# Interface review: a minibinder for an archaeal Roadblock/LAMTOR2 protein

## The starting design

The target is an archaeal Roadblock/LAMTOR2 domain-containing protein: MCSLPLVIDALLRPLADLPGVVSVHLIDPDGFVVQTNGQPAGTDEIERWQSLVQTADKEAMTTLVMEQGYLILAPVSLRTLAVKCQRTTNLGAIRRVIKNLEWPA

The starting design is a 76-residue minibinder: QERPYALLLDSDKLYEEYKKNGSFTVSTAFVKKAGVKKVYLIEYDENDNEVAVEGEILPEGNTVKLKFSKFVPIKQ

Here is the predicted structure of the unmutated complex.
């Protein structure tokens, strides 16, 4: 059995490799970053992401539209998956990959 | 840090609420924390293109009712 960090890395690597994806973060409820692919985020940014996910209603996957790109925040059980991507990316494709992730038990 | 100007929401529960009632609600705290004035619900058109339905914000107490007025394309 592969260790959990190796399983998580293998799970998220295809997402991180999609065209236009800048970074992927998987974040525990306490703010600990379990996995990072691409450009790492600062602590203040991670705290803002988690605060927003914690107030999101009805288990919504939330996309923040910014001038330079998108930030997708997906609740995954008790963790937060945060994906930054360029404005030119195919959001539908990225969202489908996120929805189809098979998280380990 | 770059400030977001819109939220796109993707939720089976919000979509079901919208289909049933012609609107959906989100908490005021959520909208305030995001710092945006525009909220969209993600939908797909007849060609399977991703589109956003813009919600009109109608604040009611501690919740915000969002009523869809029109489809707008998500910018490419």
């Amino acid at each position: 059995m592969c260790s959990l960090p190796l399983v998580i890395d293998a799970l998220l690597r295809p997402l991180a490799d999609l065209p236009g994806v800048v970074s992927v973060h998987l974040i525990d409820p306490d703010g600990f970053v379990v996995q990072t692919n691409g450009q790492p985020a600062g602590t203040d940014e991670i705290e803002r992401w988690q605060s927003l996910v914690q107030t999101a209603d009805k288990e919504a996957m939330t996309t923040l539209v910014m001038e330079q790109g998108y930030l997708i925040l997906a609740p995954v059980s008790l963790r937060t998956l945060a994906v930054k991507c360029q404005r030119t990316t195919n959001l539908g494709a990225i969202r489908r990959v996120i929805k189809n992730l098979e998280w380990p038990a | 840090q770059e400030r977001p100007y819109a939220l796109l929401l993707d939720s089976d529960k919000l979509y079901e609420e919208y289909k049933k009632n012609g609107s959906f609600t989100v908490s005021t705290a959520f909208v305030k924390k995001a710092g945006v004035k525009k909220v969209y619900l993600i939908e797909y058109d007849e060609n399977d293109n991703e589109v956003a339905v813009e919600g009109e914000i109608l604040p009611e107490g501690n919740t915000v009712k969002l009523k869809f007025s029109k489809f707008v394309p998500i910018k490419q």

The binder's first strand pairs with a target strand, with Y5, A6, L8 and D10 making backbone hydrogen bonds to target V65, T63 and M61. From the binder's second helix, F30 and K33 reach target S51, L52, T55 and A56. Binder I42 and E50 meet another target helix around R95.

All structures and outcomes here are computed, not measured. Each variant is compared with the baseline, the best design up to that point. Target residues are identified as such; all others belong to the binder.

## The paired strand and the helix contacts

The variant with E2D and L14V is disfavored by the calculation. The shorter D2 adds contact with target M66 but remains near the like-charged target E67, while position 14 has no consistent target contact. Further along, D10 loses its backbone bond to target M61, and L9 and S11 lose contacts. Loosened strand pairing may be the cost, though neither change is tested alone.

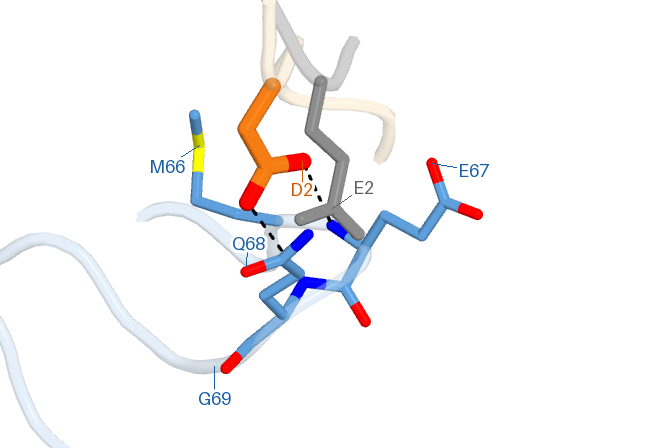
E2D beside target M66, E67 and Q68, with the old side chain gray, the new one orange and target residues blue. These views use one predicted model apiece and draw its polar contacts as dashes; the text follows the consensus of the predictions, so the two can differ.

D10Y, T25W and F30H together leave predicted binding about level. Y10 keeps the backbone bond to target M61 and exchanges a salt bridge with target K99 for a hydrogen bond. H30 retains phenylalanine's neighbors and adds hydrogen bonds to target T55, T62 and the L52 backbone, while W25 only grazes the surface. The added polar contacts bring no net gain, and the baseline stands.

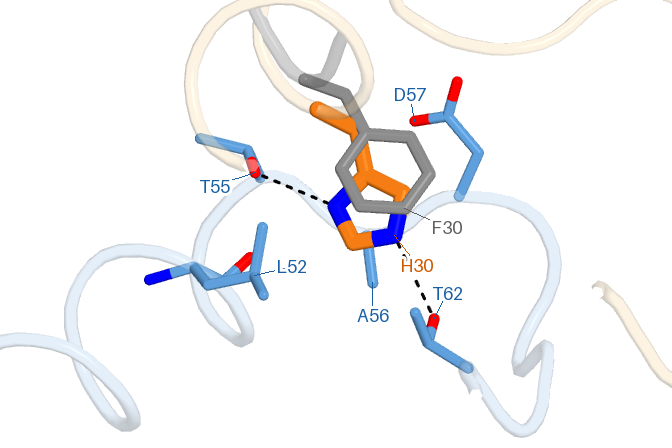
F30H among target L52, T55, A56 and T62.

With F30L and E50A, predicted binding is stronger. L30 covers less than the ring did, resting on target T55 and A56, and A50 gives up both a salt bridge to target R95 and a bond to the target G92 backbone. Meanwhile, D10 settles against target M61 and Y44 against target L91. Smaller side chains may let the surfaces fit better. Both changes enter the baseline.

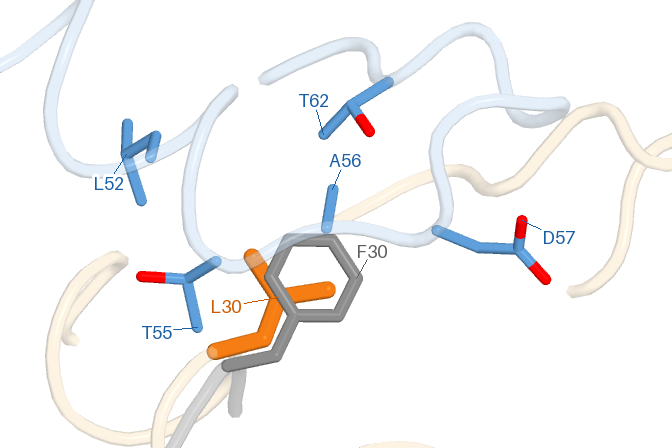
F30L with target L52, T55, A56 and T62.

## Loops and charged contacts

Combining S11V, D48S and Q76W is expected to reduce affinity sharply. V11 loses serine's contact with target A60, and S48 keeps only a hydrogen bond to target R96 where aspartate formed a salt bridge. The terminal W76 gains contacts with target V65, Y70 and R87, apparently without compensating. The lost charge pair is one plausible cause.

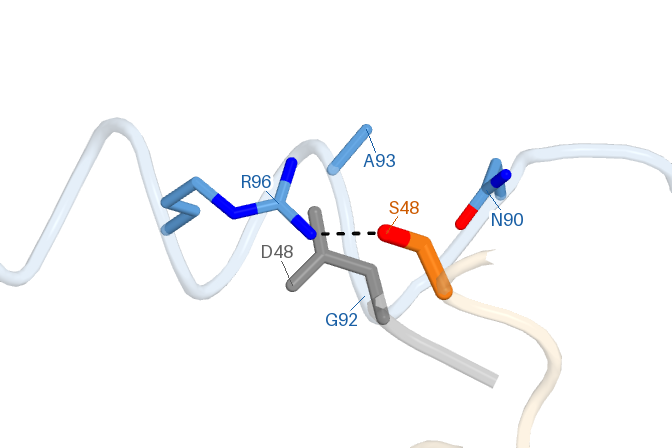
D48S near target G92 and R96.

For L7K with K13F, the predicted effect is negative. K7 leaves target T62 for L64 and forms a salt bridge to target E59, while F13 loses lysine's salt bridge to target D57. D10 also loses its backbone bond to target M61, suggesting that a new charge pair is poor compensation for disturbed strand pairing.

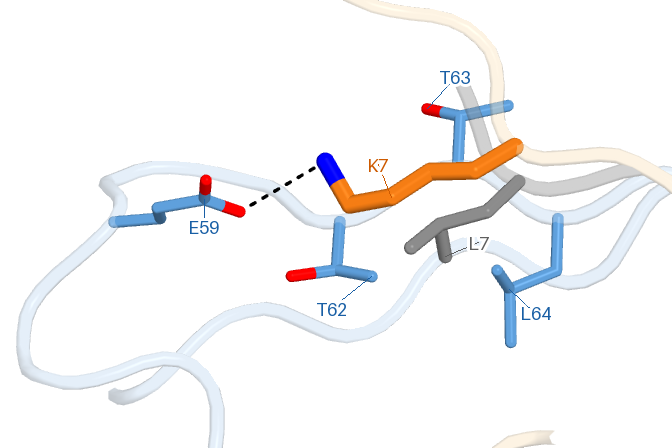
L7K beside target E59, T62 and L64.

Y5D, E17I and K33L make little difference to predicted binding. D5 loses the ring's contact with target M66 but preserves the backbone bond to target V65, and position 17 stays off the interface. L33 trades hydrogen bonds to target S51 and T55 for packing against target S51 and L52 and a backbone bond to target R48. Gains and losses may cancel; none of these changes is kept.

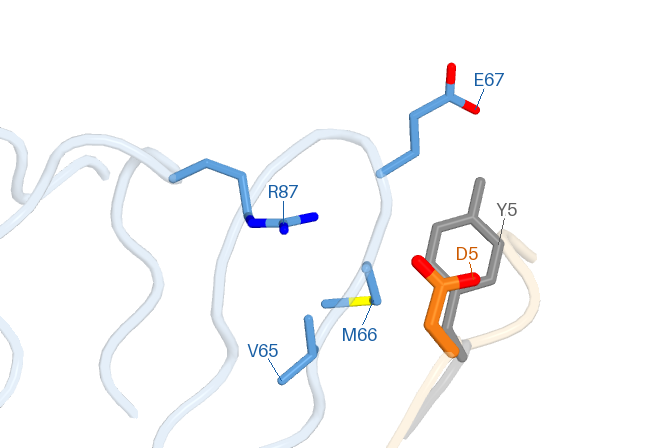
Y5D near target V65, M66 and R87.

The pair P4E and E46P is expected to hurt. E4 gains a salt bridge to target R48 and touches target M66, but gives up proline's contact with target L64. Position 46 makes no regular target contact either way. Proline restricts the backbone, so removing one and introducing another could both affect loop shape.

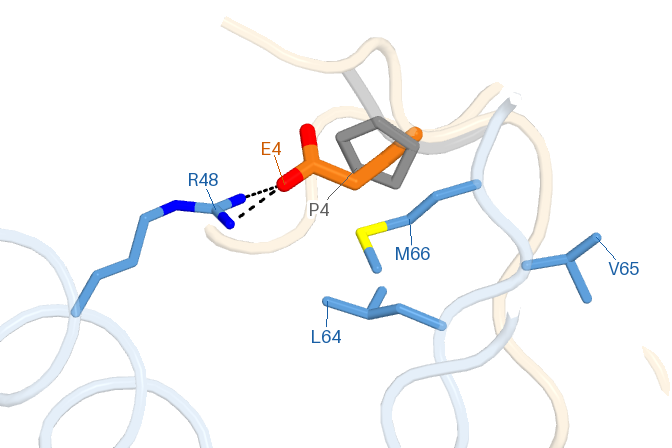
P4E with target R48, L64 and M66.

## The target helix around L52 and T55

Predicted binding is essentially unchanged by K33I with K75N. I33 lies against target L52 and T55, replacing lysine's hydrogen bonds with nonpolar contact, and position 75 stays at the fringe near target R87. The two kinds of contact at 33 seem comparable here, and the baseline is retained.

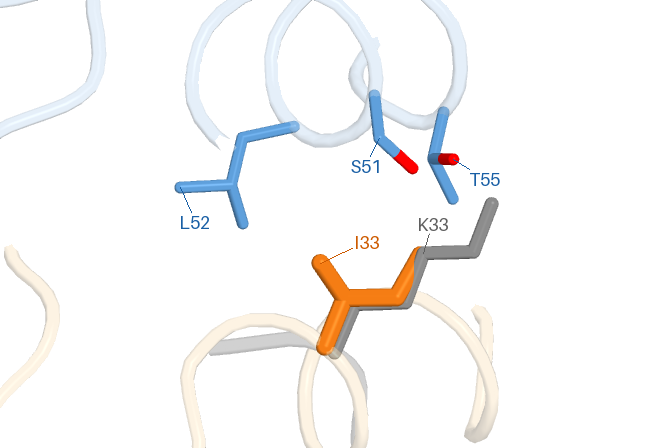
K33I beside target S51, L52 and T55.

L9I, S27L and K33I are together favored by the calculation. L27 rests on target T55, which serine only brushed. I33 spans target S51, L52 and T55, and its backbone, like that of A34, bonds to target R48. I9 makes light contact near target T62, and S11 gains a hydrogen bond to target D57. Since K33I brought no gain in the previous variant, its new partners probably matter, perhaps by extending nonpolar cover along the helix. All three are carried forward.

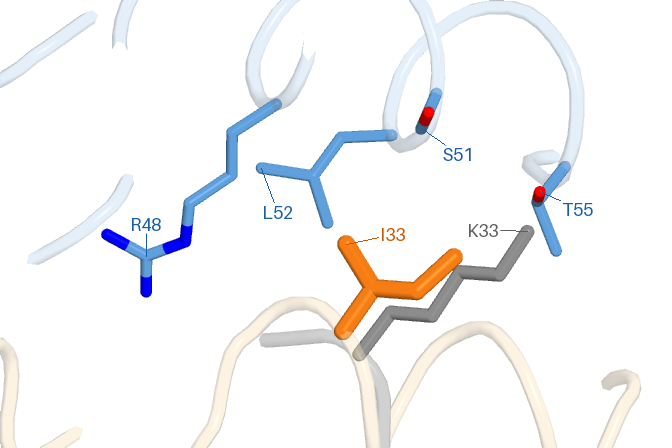
K33I with target R48, S51, L52 and T55.

Predicted binding is weaker with L27I and I33F. I27, branched closer to the backbone, no longer reaches target T55. F33 keeps target S51 and L52 but loses T55 and the backbone bond to target R48. The salt bridge from K13 to target D57 also disappears. Shape appears to matter here, since both positions remain hydrophobic.

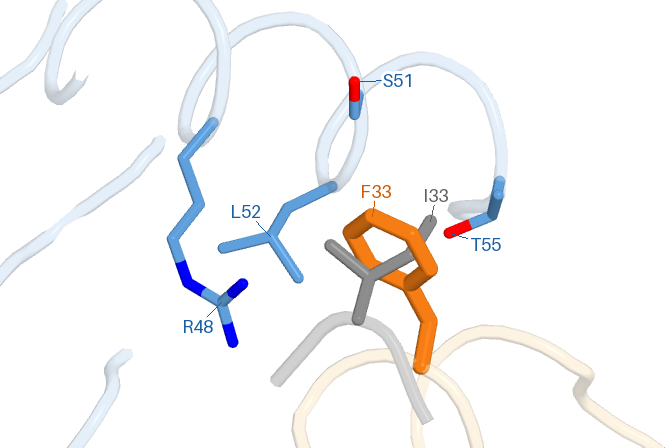
I33F against target R48, S51, L52 and T55.

## The strand face and peripheral loops

L7W with I9M is strongly disfavored by the calculation. In the baseline, L7 rests on target T62 and I9 sits lightly beside target A60, M61 and T62. The variant yields no reliable binding arrangement, so its contacts cannot be interpreted. Crowding by the larger and longer side chains is a possibility.

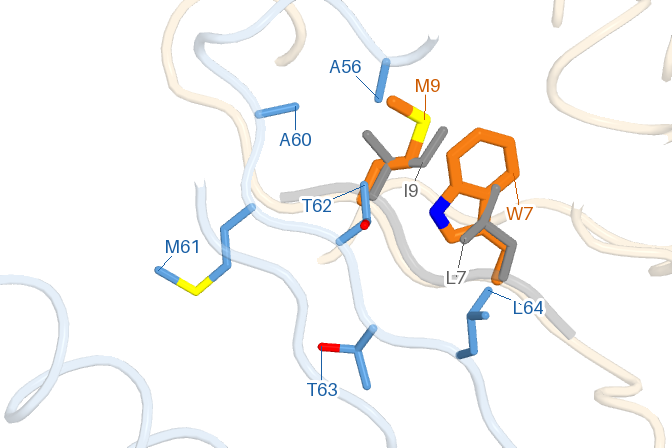
L7W and I9M near target M61, T62, T63 and L64.

V26I with E60D is expected to enhance affinity. Neither loop position holds a lasting contact with the target before or after, so the contacts do not explain the result. These conservative changes form the new baseline.

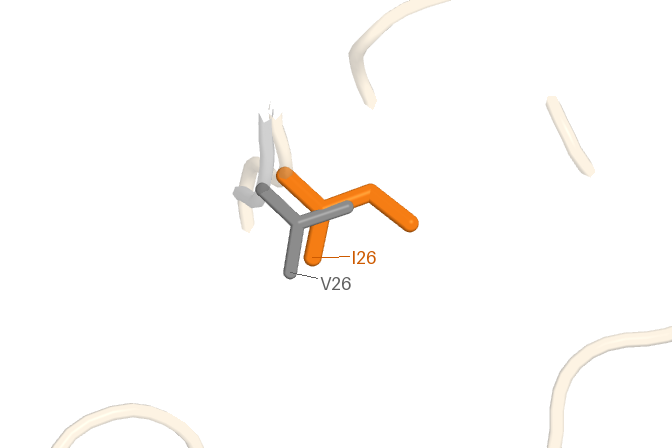
V26I, with no target residue close enough to be drawn.

## The two target helices and the strand between them

For I33F with Y44K, the predicted effect is strongly negative. F33 keeps target S51 and L52 and adds T55. K44 abandons tyrosine's contacts with target L91, G92 and R95 and places a positive charge near target K99, while L7 loses target T62. Lost aromatic packing and charge repulsion are likely contributors, though F33 may share the cost.

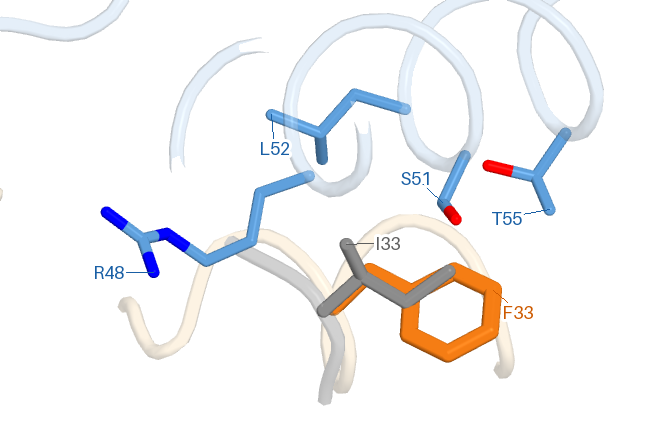
I33F near target S51, L52 and T55.

P4V with S69T is expected to reduce affinity. V4 touches target L64 and M66 just as proline does, and position 69 stays clear of the target. The only contact lost is between E2 and target E67. This explains little, although the loss of proline's rigidity would fit both replacements tried at position 4.

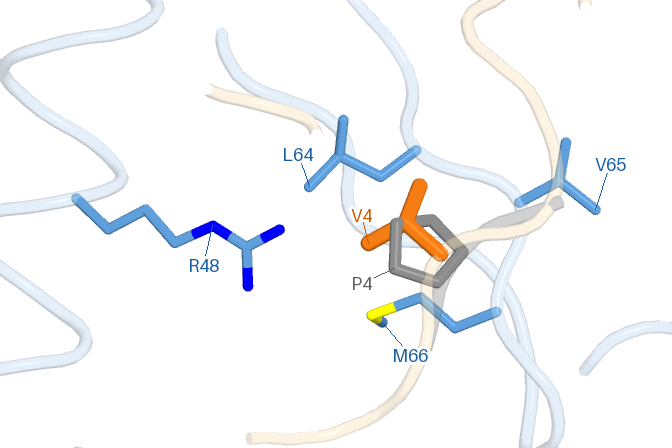
P4V beside target L64 and M66.

Y44L with Q76S gives weaker predicted binding. L44 only skims target R95, whereas tyrosine covered target L91, G92 and R95, and D48 loses contact with target G92. S76 retains little of glutamine's already faint contact around target N90. Hydrophobicity alone seems insufficient at 44, where the ring's reach may be what counts.

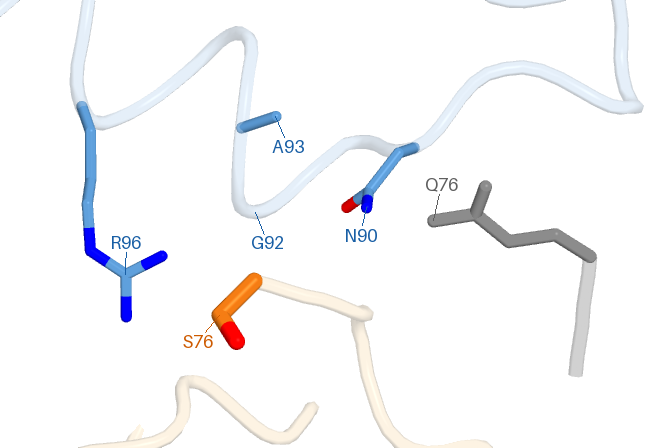
Q76S near target N90 and G92, with the old binder laid onto the new pose.

L7F and A34L are expected to hurt considerably. F7 adds target L64 to its contact with target T62, and L34 presses on target L52 and L64, which alanine scarcely reached. However, P4 loses target L64, L30 loses target A56 and I33 loses target S51. The extra bulk may wedge neighboring contacts apart, and the baseline stays.

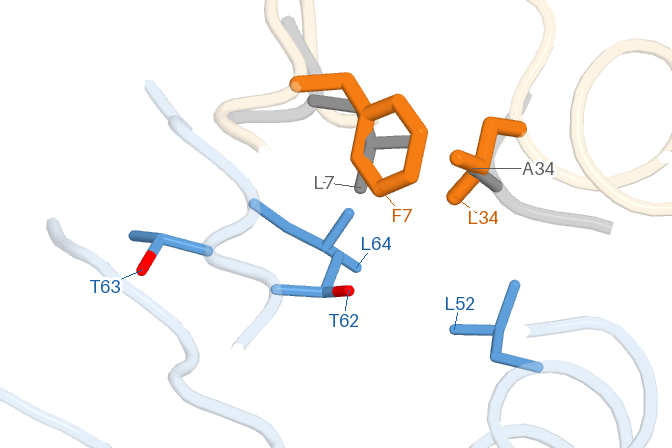
L7F and A34L among target L52, T62 and L64.

## What this target wants

The best design overall is: QERPYALLIDSDKLYEEYKKNGSFTILTALVKIAGVKKVYLIEYDENDNAVAVEGEILPDGNTVKLKFSKFVPIKQ

It carries L9I, V26I, S27L, F30L, K33I, E50A and E60D. Its modelled interface is confident, and its predicted binding is far stronger than that of the starting design.

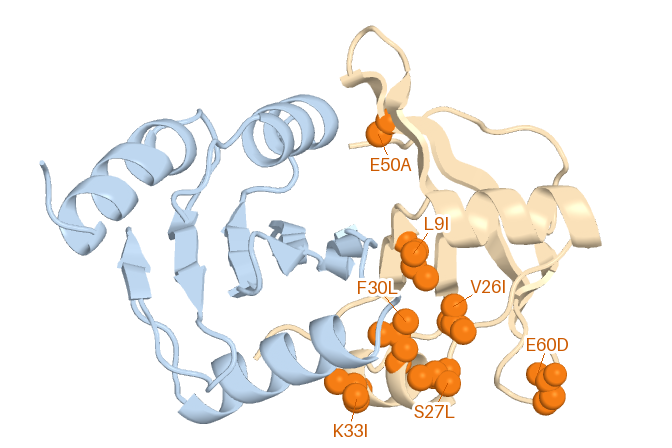
The final complex, with the target pale blue, the binder pale orange and side chains that differ from the start shown as orange spheres.

The predictions favor intact backbone pairing from binder positions 5, 6, 8 and 10 to target V65, T63 and M61, with proline at 4 against target L64 and M66. Beside this strand, they favor medium aliphatic side chains: L7 and I9 on target T62, and L27, L30 and I33 along target S51, L52, T55 and A56, with a small alanine at 34.

On the other target helix, the preferred arrangement has Y44 across target L91, G92 and R95, with D10 and D48 pairing with target R95 and R96 respectively. S11 and K13 supply polar partners for target D57.

The calculations argue against aromatic bulk at 7 or 33, a larger residue at 34, lysine at 7 or 44, and replacing P4 or Y44. Because every variant combines changes, these preferences are inferences, best supported where a position recurs. Added contacts or salt bridges are not enough in themselves: the predictions favor side chains that fit while preserving the strand pairing and the packing around it.